The target is the MmcQ/YjbR family DNA-binding protein from Pseudoclavibacter helvolus.

Target sequence: MALTPDERRLALTAGRLFGVMATKAGQESPHPLRAVPFEGGVAVFRAVRGGGMILVGDDESVMFRASSYTFDRALEEFSAGERTQVESFGRG

Starting nanobody, numbered sequentially along its chain: QVQLQESGGGLVQAGGSLRLSCAVSGISVSTAFLYWYRQAPGKQRELVAIISPSGITYYADSAKGRFTISRDNTKNTVYLQMDNLKPEDTAVYYCNARRRRVDYWGQGTQVTVSS

Predicted structure:
């Protein structure tokens, strides 16, 4: 299964943000990521228990949600305009 | 005019299989995001599966390993193959297409799984 070039670009943004969060938390383990396109963006999941998800819109805005959220609920919130400030991924 | 029509539901014994179809007109399934949802009596509608225009799929935890979403671009049809069915899969199943921020819904098809 191959992402389109645009979907890949959005997925790479999420991957970079997961990387920033891991570095801030002092974690070195890379975890597999899975990208799922949806109408309006791409959702990227860390394929581990408790890994969470980052949704990235076509406008490159982002939303992080913890693994306690279902994807369905995250899609609803993202569609309603919920976003995460990019600075919160990396700041202490 | 975009229309979605589900078929293939019915009564099936636990452990059995069904294949749902969603015939789409007015848009090409190759350019839209196609979703299967289900709604059991007294419950909220829940997402079951997604297929993207490029063919990337997603499954809810309740469906993983048992259900397969697919499409046939020549027939402009989306499918949900449901294997190893359980009574908790009993629901009305809906096909949904999303394109350019517009949702299109079918009328649903009943799936009933008896023990």
């Amino acid at each position: 299964m191959a992402l389109t070039p645009d979907e890949r670009r959005l997925a790479l943004t999420a991957g970079r943000l997961f990387g920033v969060m891991a570095t801030k938390a002092g974690q070195e383990s890379p975890h597999p990521l899975r990208a799922v396109p949806f109408e309006g963006g791409v959702a990227v999941f860390r394929a581990v228990r408790g890994g969470g998800m980052i949704l990235v819109g076509d406008d490159e805005s982002v939303m992080f949600r913890a693994s306690s959220y279902t994807f369905d609920r995250a899609l609803e919130e993202f569609s309603a305009g919920e976003r995460t400030q990019v600075e919160s991924f990396g700041r202490g | 005019q975009v229309q979605l029509q589900e078929s293939g539901g019915g009564l099936v014994q636990a452990g059995g299989s069904l294949r749902l179809s969603c015939a789409v007109s007015g848009i090409s399934v190759s350019t839209a995001f196609l979703y299967w949802y289900r709604q059991a009596p007294g419950k909220q509608r829940e997402l079951v599966a997604i297929i993207s225009p490029s063919g990337i799929t997603y499954y809810a935890d309740s469906a993983k390993g048992r259900f397969t979403i697919s499409r046939d671009n020549t027939k402009n049809t989306v499918y949900l193959q449901m294997d190893n069915l359980k009574p908790e899969d009993t629901a009305v199943y809906y096909c949904n297409a999303r394109r350019r921020r517009v949702d299109y819904w079918g009328q649903g098809t009943q799936v009933t799984v008896s023990s």

Every structure and binding change here comes from a computed prediction of the interface, not from measurement.

Q: The binder's F33, in CDR1, rests against target P37, F38 and E39. Is the F33I variant a weaker or stronger partner for the target?

A: Much weaker, the prediction suggests. No reliable bound arrangement emerges, perhaps because branched isoleucine cannot reproduce the ring's flat contact surface. The starting design remains the baseline.

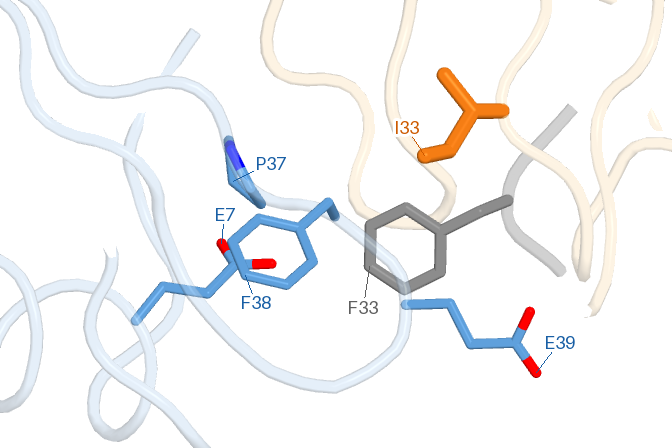
F33I beside target E7, P37, F38 and E39, with the old side chain gray, the new one orange and target residues blue. These views use one predicted model apiece and draw its polar contacts as dashes; a bond that most other predictions lack is treated as absent in the text.

Q: Does F33R, which puts a positive charge by the same target stretch, P37 to E39, tend to improve or spoil binding?

A: It is predicted to spoil it badly, leaving the binder's placement uncertain. Any attraction to target E39 probably fails to repay the loss of the ring. F33 stays.

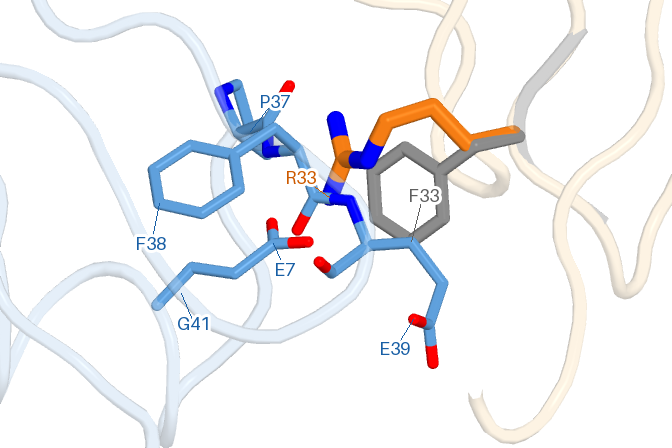
F33R laid onto the baseline pose, with target E7, P37, F38, E39 and G41.

Q: The binder's Y58, in CDR2, lies against target V36 on a strand and F71 on a helix. Is Y58L likely to harm binding?

A: Yes, the predicted harm is large, and no dependable complex forms in the model. Leucine is hydrophobic but may lack the reach and flat face this patch needs. Y58 stays.

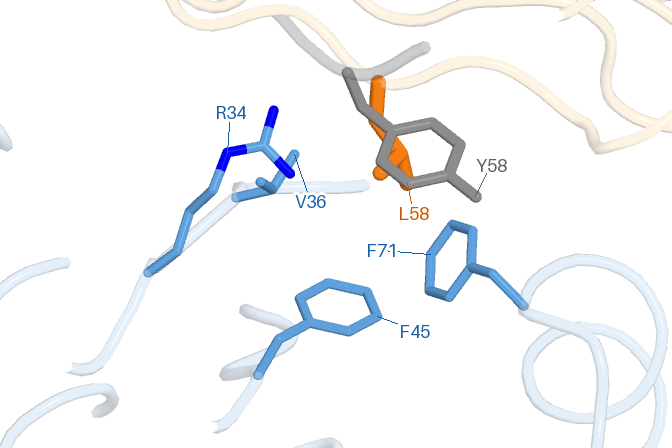
Y58L with target R34, V36, F45 and F71.

Q: Y58F removes only the hydroxyl from the ring touching target V36 and F71. If this variant were made, would it lose grip?

A: No, its predicted grip stays about the same. F58 still meets V36 and F71 and also touches target F45, suggesting that the ring matters and the hydroxyl is dispensable. With no clear gain, the baseline keeps Y58.

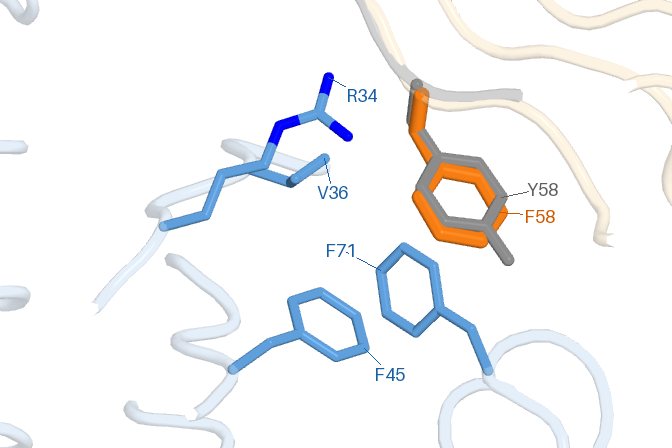
Y58F with target R34, V36, F45 and F71.

Q: Y58V puts a short, branched side chain where tyrosine meets target V36 and F71. Compared with the baseline, has binding improved?

A: No, predicted binding has declined sharply. The model cannot place this variant reliably, and valine is probably too short to span the two target residues. The change is dropped.

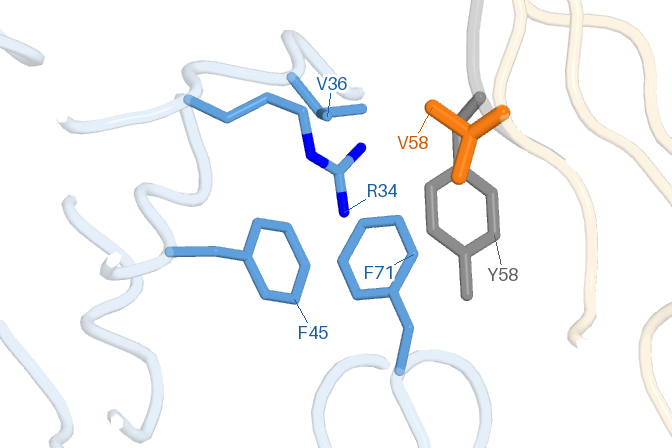
Y58V with target R34, V36, F45 and F71.

Q: The binder's I56, in CDR2, nestles against target M1, L3 and P37. Up, down, or flat: binding after I56S?

A: Far down in the prediction, with no trustworthy bound position. Small, polar serine likely gives these nonpolar neighbours too little to rest on. I56 stays.

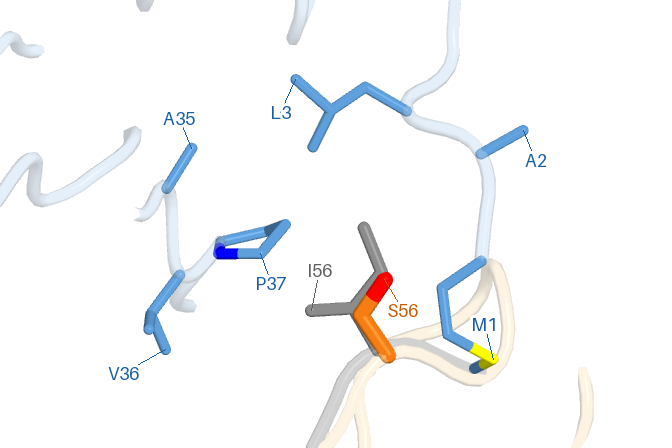
I56S laid onto the baseline pose, with target M1, A2, L3, A35, V36 and P37.

Q: Y58I offers target V36 and F71 an isoleucine in place of the ring they touch. Is this variant a weaker or stronger partner?

A: Much weaker, as modelled, and its docking is uncertain. As with leucine and valine, hydrophobicity alone seems unable to replace aromatic shape. The baseline is unchanged.

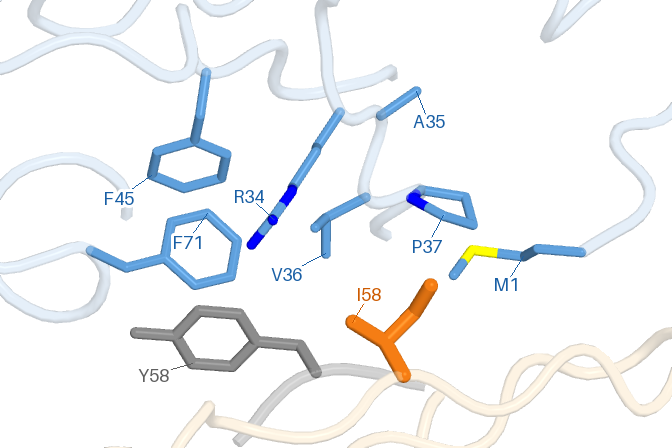
Y58I with target M1, R34, A35, V36, P37, F45 and F71.

Q: The binder's S54, in CDR2, only grazes target M1, A2 and E7. Does S54P tend to improve or spoil binding?

A: It is expected to spoil it severely, and no convincing complex emerges. Such light contacts do not explain the loss. Proline restricts the backbone and removes its amide hydrogen, so it may distort the loop carrying binder I56. S54 stays.

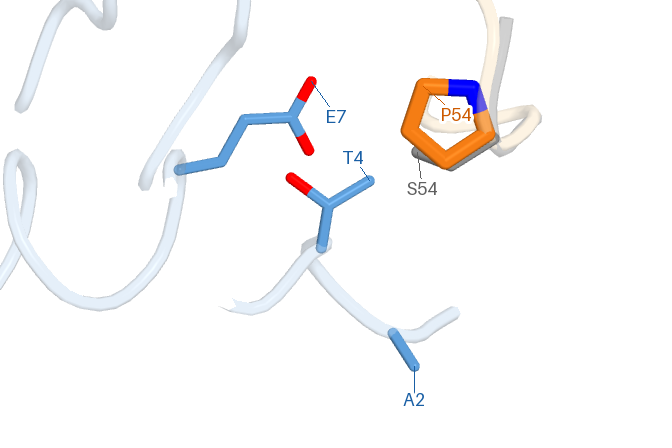
S54P laid onto the baseline pose, with target A2, T4 and E7.

Q: Y58G removes the whole side chain that leans on target V36 and F71. Is it likely to be harmful?

A: Yes, very harmful to predicted binding. The binder has no well-defined placement, plausibly because glycine leaves the patch uncovered and makes the backbone more flexible. Y58 stays.

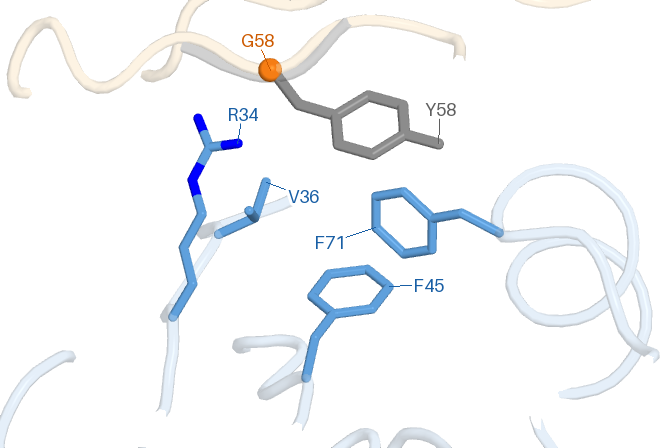
Y58G laid onto the baseline pose, with target R34, V36, F45 and F71.

Q: F33Y adds a hydroxyl to the binder's ring lying along target P37, F38 and E39. If this variant were made, would it lose grip?

A: No, its predicted grip would tighten. Y33 keeps those contacts and adds a hydrogen bond to E7 on a target helix. The gain probably comes from offering that carboxylate a donor while preserving the ring's fit. This variant becomes the baseline.

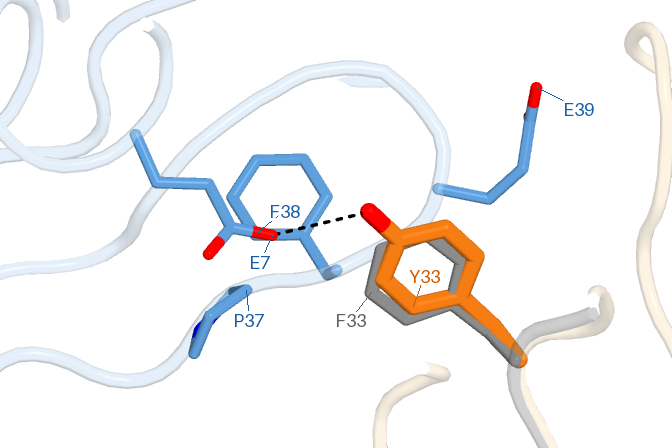
F33Y with target E7, P37, F38 and E39.

Q: Y33W enlarges the side chain that now bonds to target E7 and covers P37, F38 and E39. Has binding improved over the new baseline?

A: No, computed binding has declined steeply, and the bound arrangement is unresolved. Tryptophan is aromatic, but its double ring may be too bulky here, and it lacks the hydroxyl. Y33 stays.

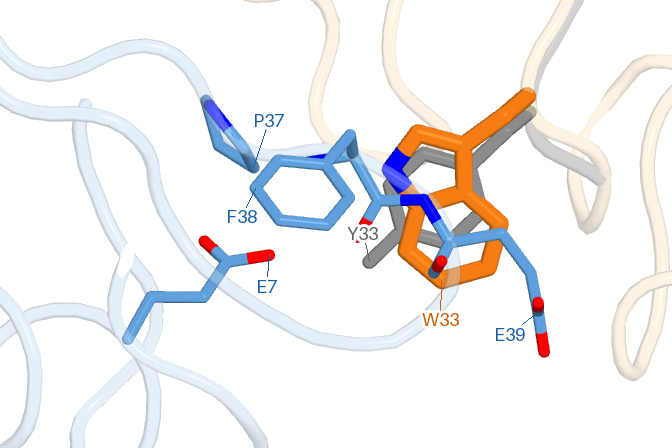
Y33W with target E7, P37, F38 and E39.

Q: The binder's R101, in CDR3, hydrogen-bonds through its backbone to target E39. Up, down, or flat: binding after R101G?

A: About flat, as predicted. G101 makes the same backbone bond, so the arginine side chain seems to add little despite the nearby acid. The baseline retains R101.

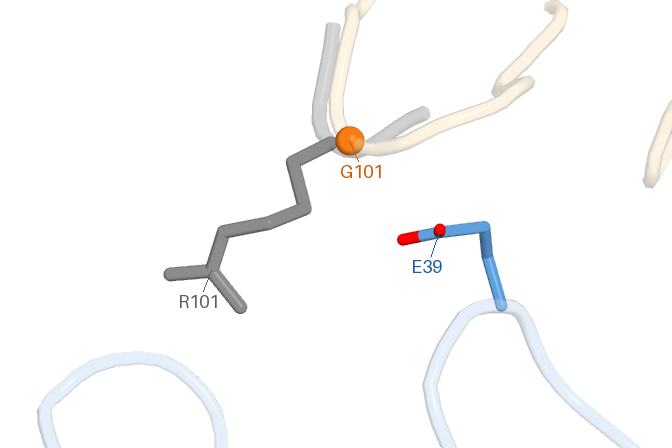
R101G with target E39.

Q: Y58Q trades the ring against target V36 and F71 for an amide. Is this variant a weaker or stronger partner?

A: Far weaker, by prediction, with no reliable fit to inspect. Flexible, polar glutamine is probably a poor match for that nonpolar surface. The change is dropped.

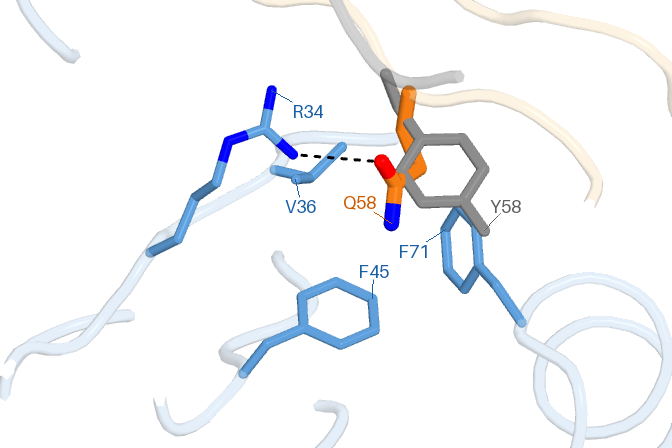
Y58Q with target R34, V36, F45 and F71.

Q: Y33L puts leucine where tyrosine contacts target E7 and P37 to E39. Does it tend to improve or spoil binding?

A: It spoils modelled binding greatly and leaves the docking in doubt. Leucine has neither ring nor hydroxyl. The ring is likely the greater loss, since phenylalanine supports a predicted complex without the hydroxyl. Y33 stays.

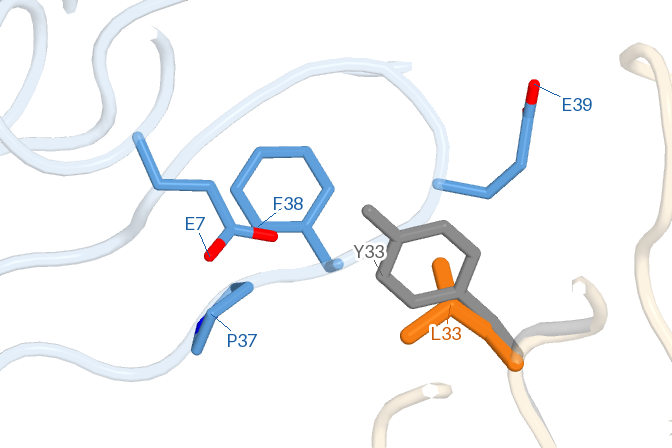
Y33L laid onto the baseline pose, with target E7, P37, F38 and E39.

Q: Y58E brings a negative charge to the position touching target V36 and F71. Is it likely to harm binding?

A: Yes, the expected harm is severe, and the model finds no convincing placement. Glutamate removes the ring, and burying its charge against nonpolar residues is probably costly. Y58 stays.

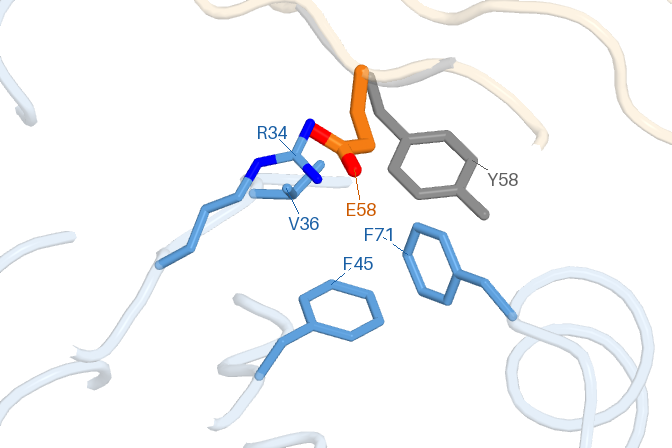
Y58E laid onto the baseline pose, with target R34, V36, F45 and F71.

Q: Y33M substitutes methionine for the tyrosine that bonds to target E7 and lies along P37 to E39. Would this variant lose grip?

A: Yes, its predicted grip would loosen greatly. Its contacts cannot be read with confidence, but a flexible chain seems no substitute for a flat, six-membered ring. The baseline keeps Y33.

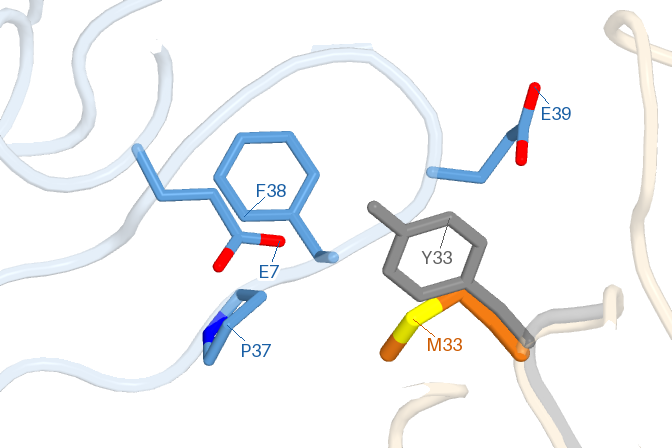
Y33M with target E7, P37, F38 and E39.

Q: The binder's D103, in CDR3, makes no lasting contact with the target. Compared with the baseline, does D103S improve binding?

A: Yes, predicted binding improves greatly. S103 has no consistent target contact either, and binder I56 loses its contact with target M1, so the contacts do not explain the gain. Removing a negative charge might ease the approach to target E39, or serine might alter how CDR3 sits, but both ideas are conjecture. The change is kept.

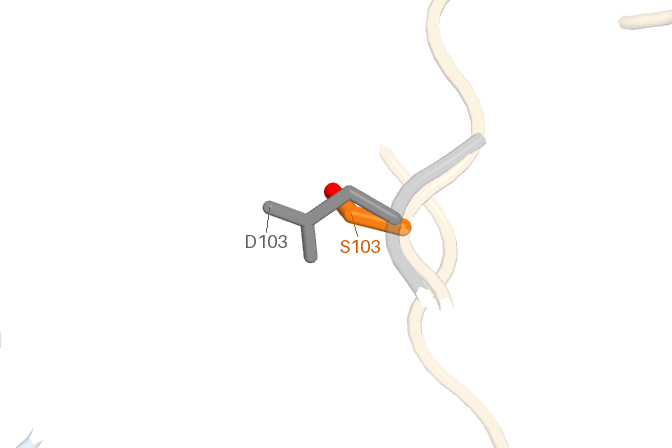
D103S, with no target residue near enough to be drawn.

The best design overall carries F33Y and D103S. It is predicted to bind far better than the start, with moderate confidence in its modelled interface.

Final sequence: QVQLQESGGGLVQAGGSLRLSCAVSGISVSTAYLYWYRQAPGKQRELVAIISPSGITYYADSAKGRFTISRDNTKNTVYLQMDNLKPEDTAVYYCNARRRRVSYWGQGTQVTVSS

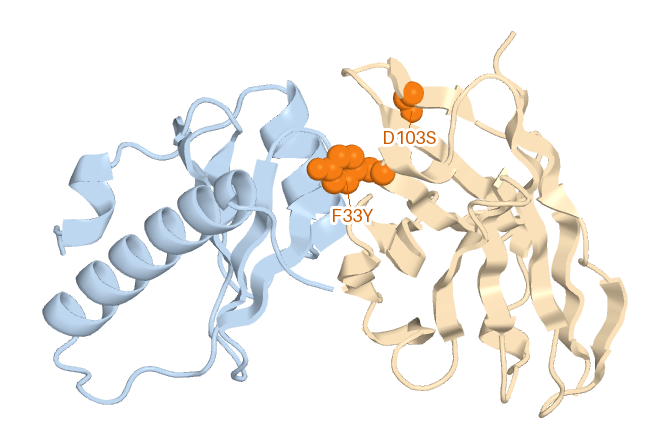
The whole final complex, with the target pale blue, the binder pale orange and the side chains from F33Y and D103S as orange spheres.

For this target, the predictions favor a binder that covers the stretch from R34 to E39 and the helix bearing F71 and D72. Binder position 33 needs a six-membered aromatic ring against target P37, F38 and E39. Tyrosine does best, although its hydrogen bond to target E7 is not evident in the final model. Position 58 needs tyrosine or phenylalanine against target V36 and F71, and position 56 favors hydrophobic isoleucine over serine beside target L3 and P37.

Around these, binder Y35 hydrogen-bonds to the backbone of target E39, while the backbones of binder L47, T57 and R101 bond to target D72, R34 and E39, respectively. Binder I50, S52 and R98 rest against target F71, P37 and E39, in that order. Of these supporting positions only 101 is varied, and it tolerates glycine. Away from direct contact, the predictions strongly favor serine over aspartate at binder position 103. They disfavor non-aromatic side chains at 33 or 58, tryptophan at 33, serine at 56 and proline at 54.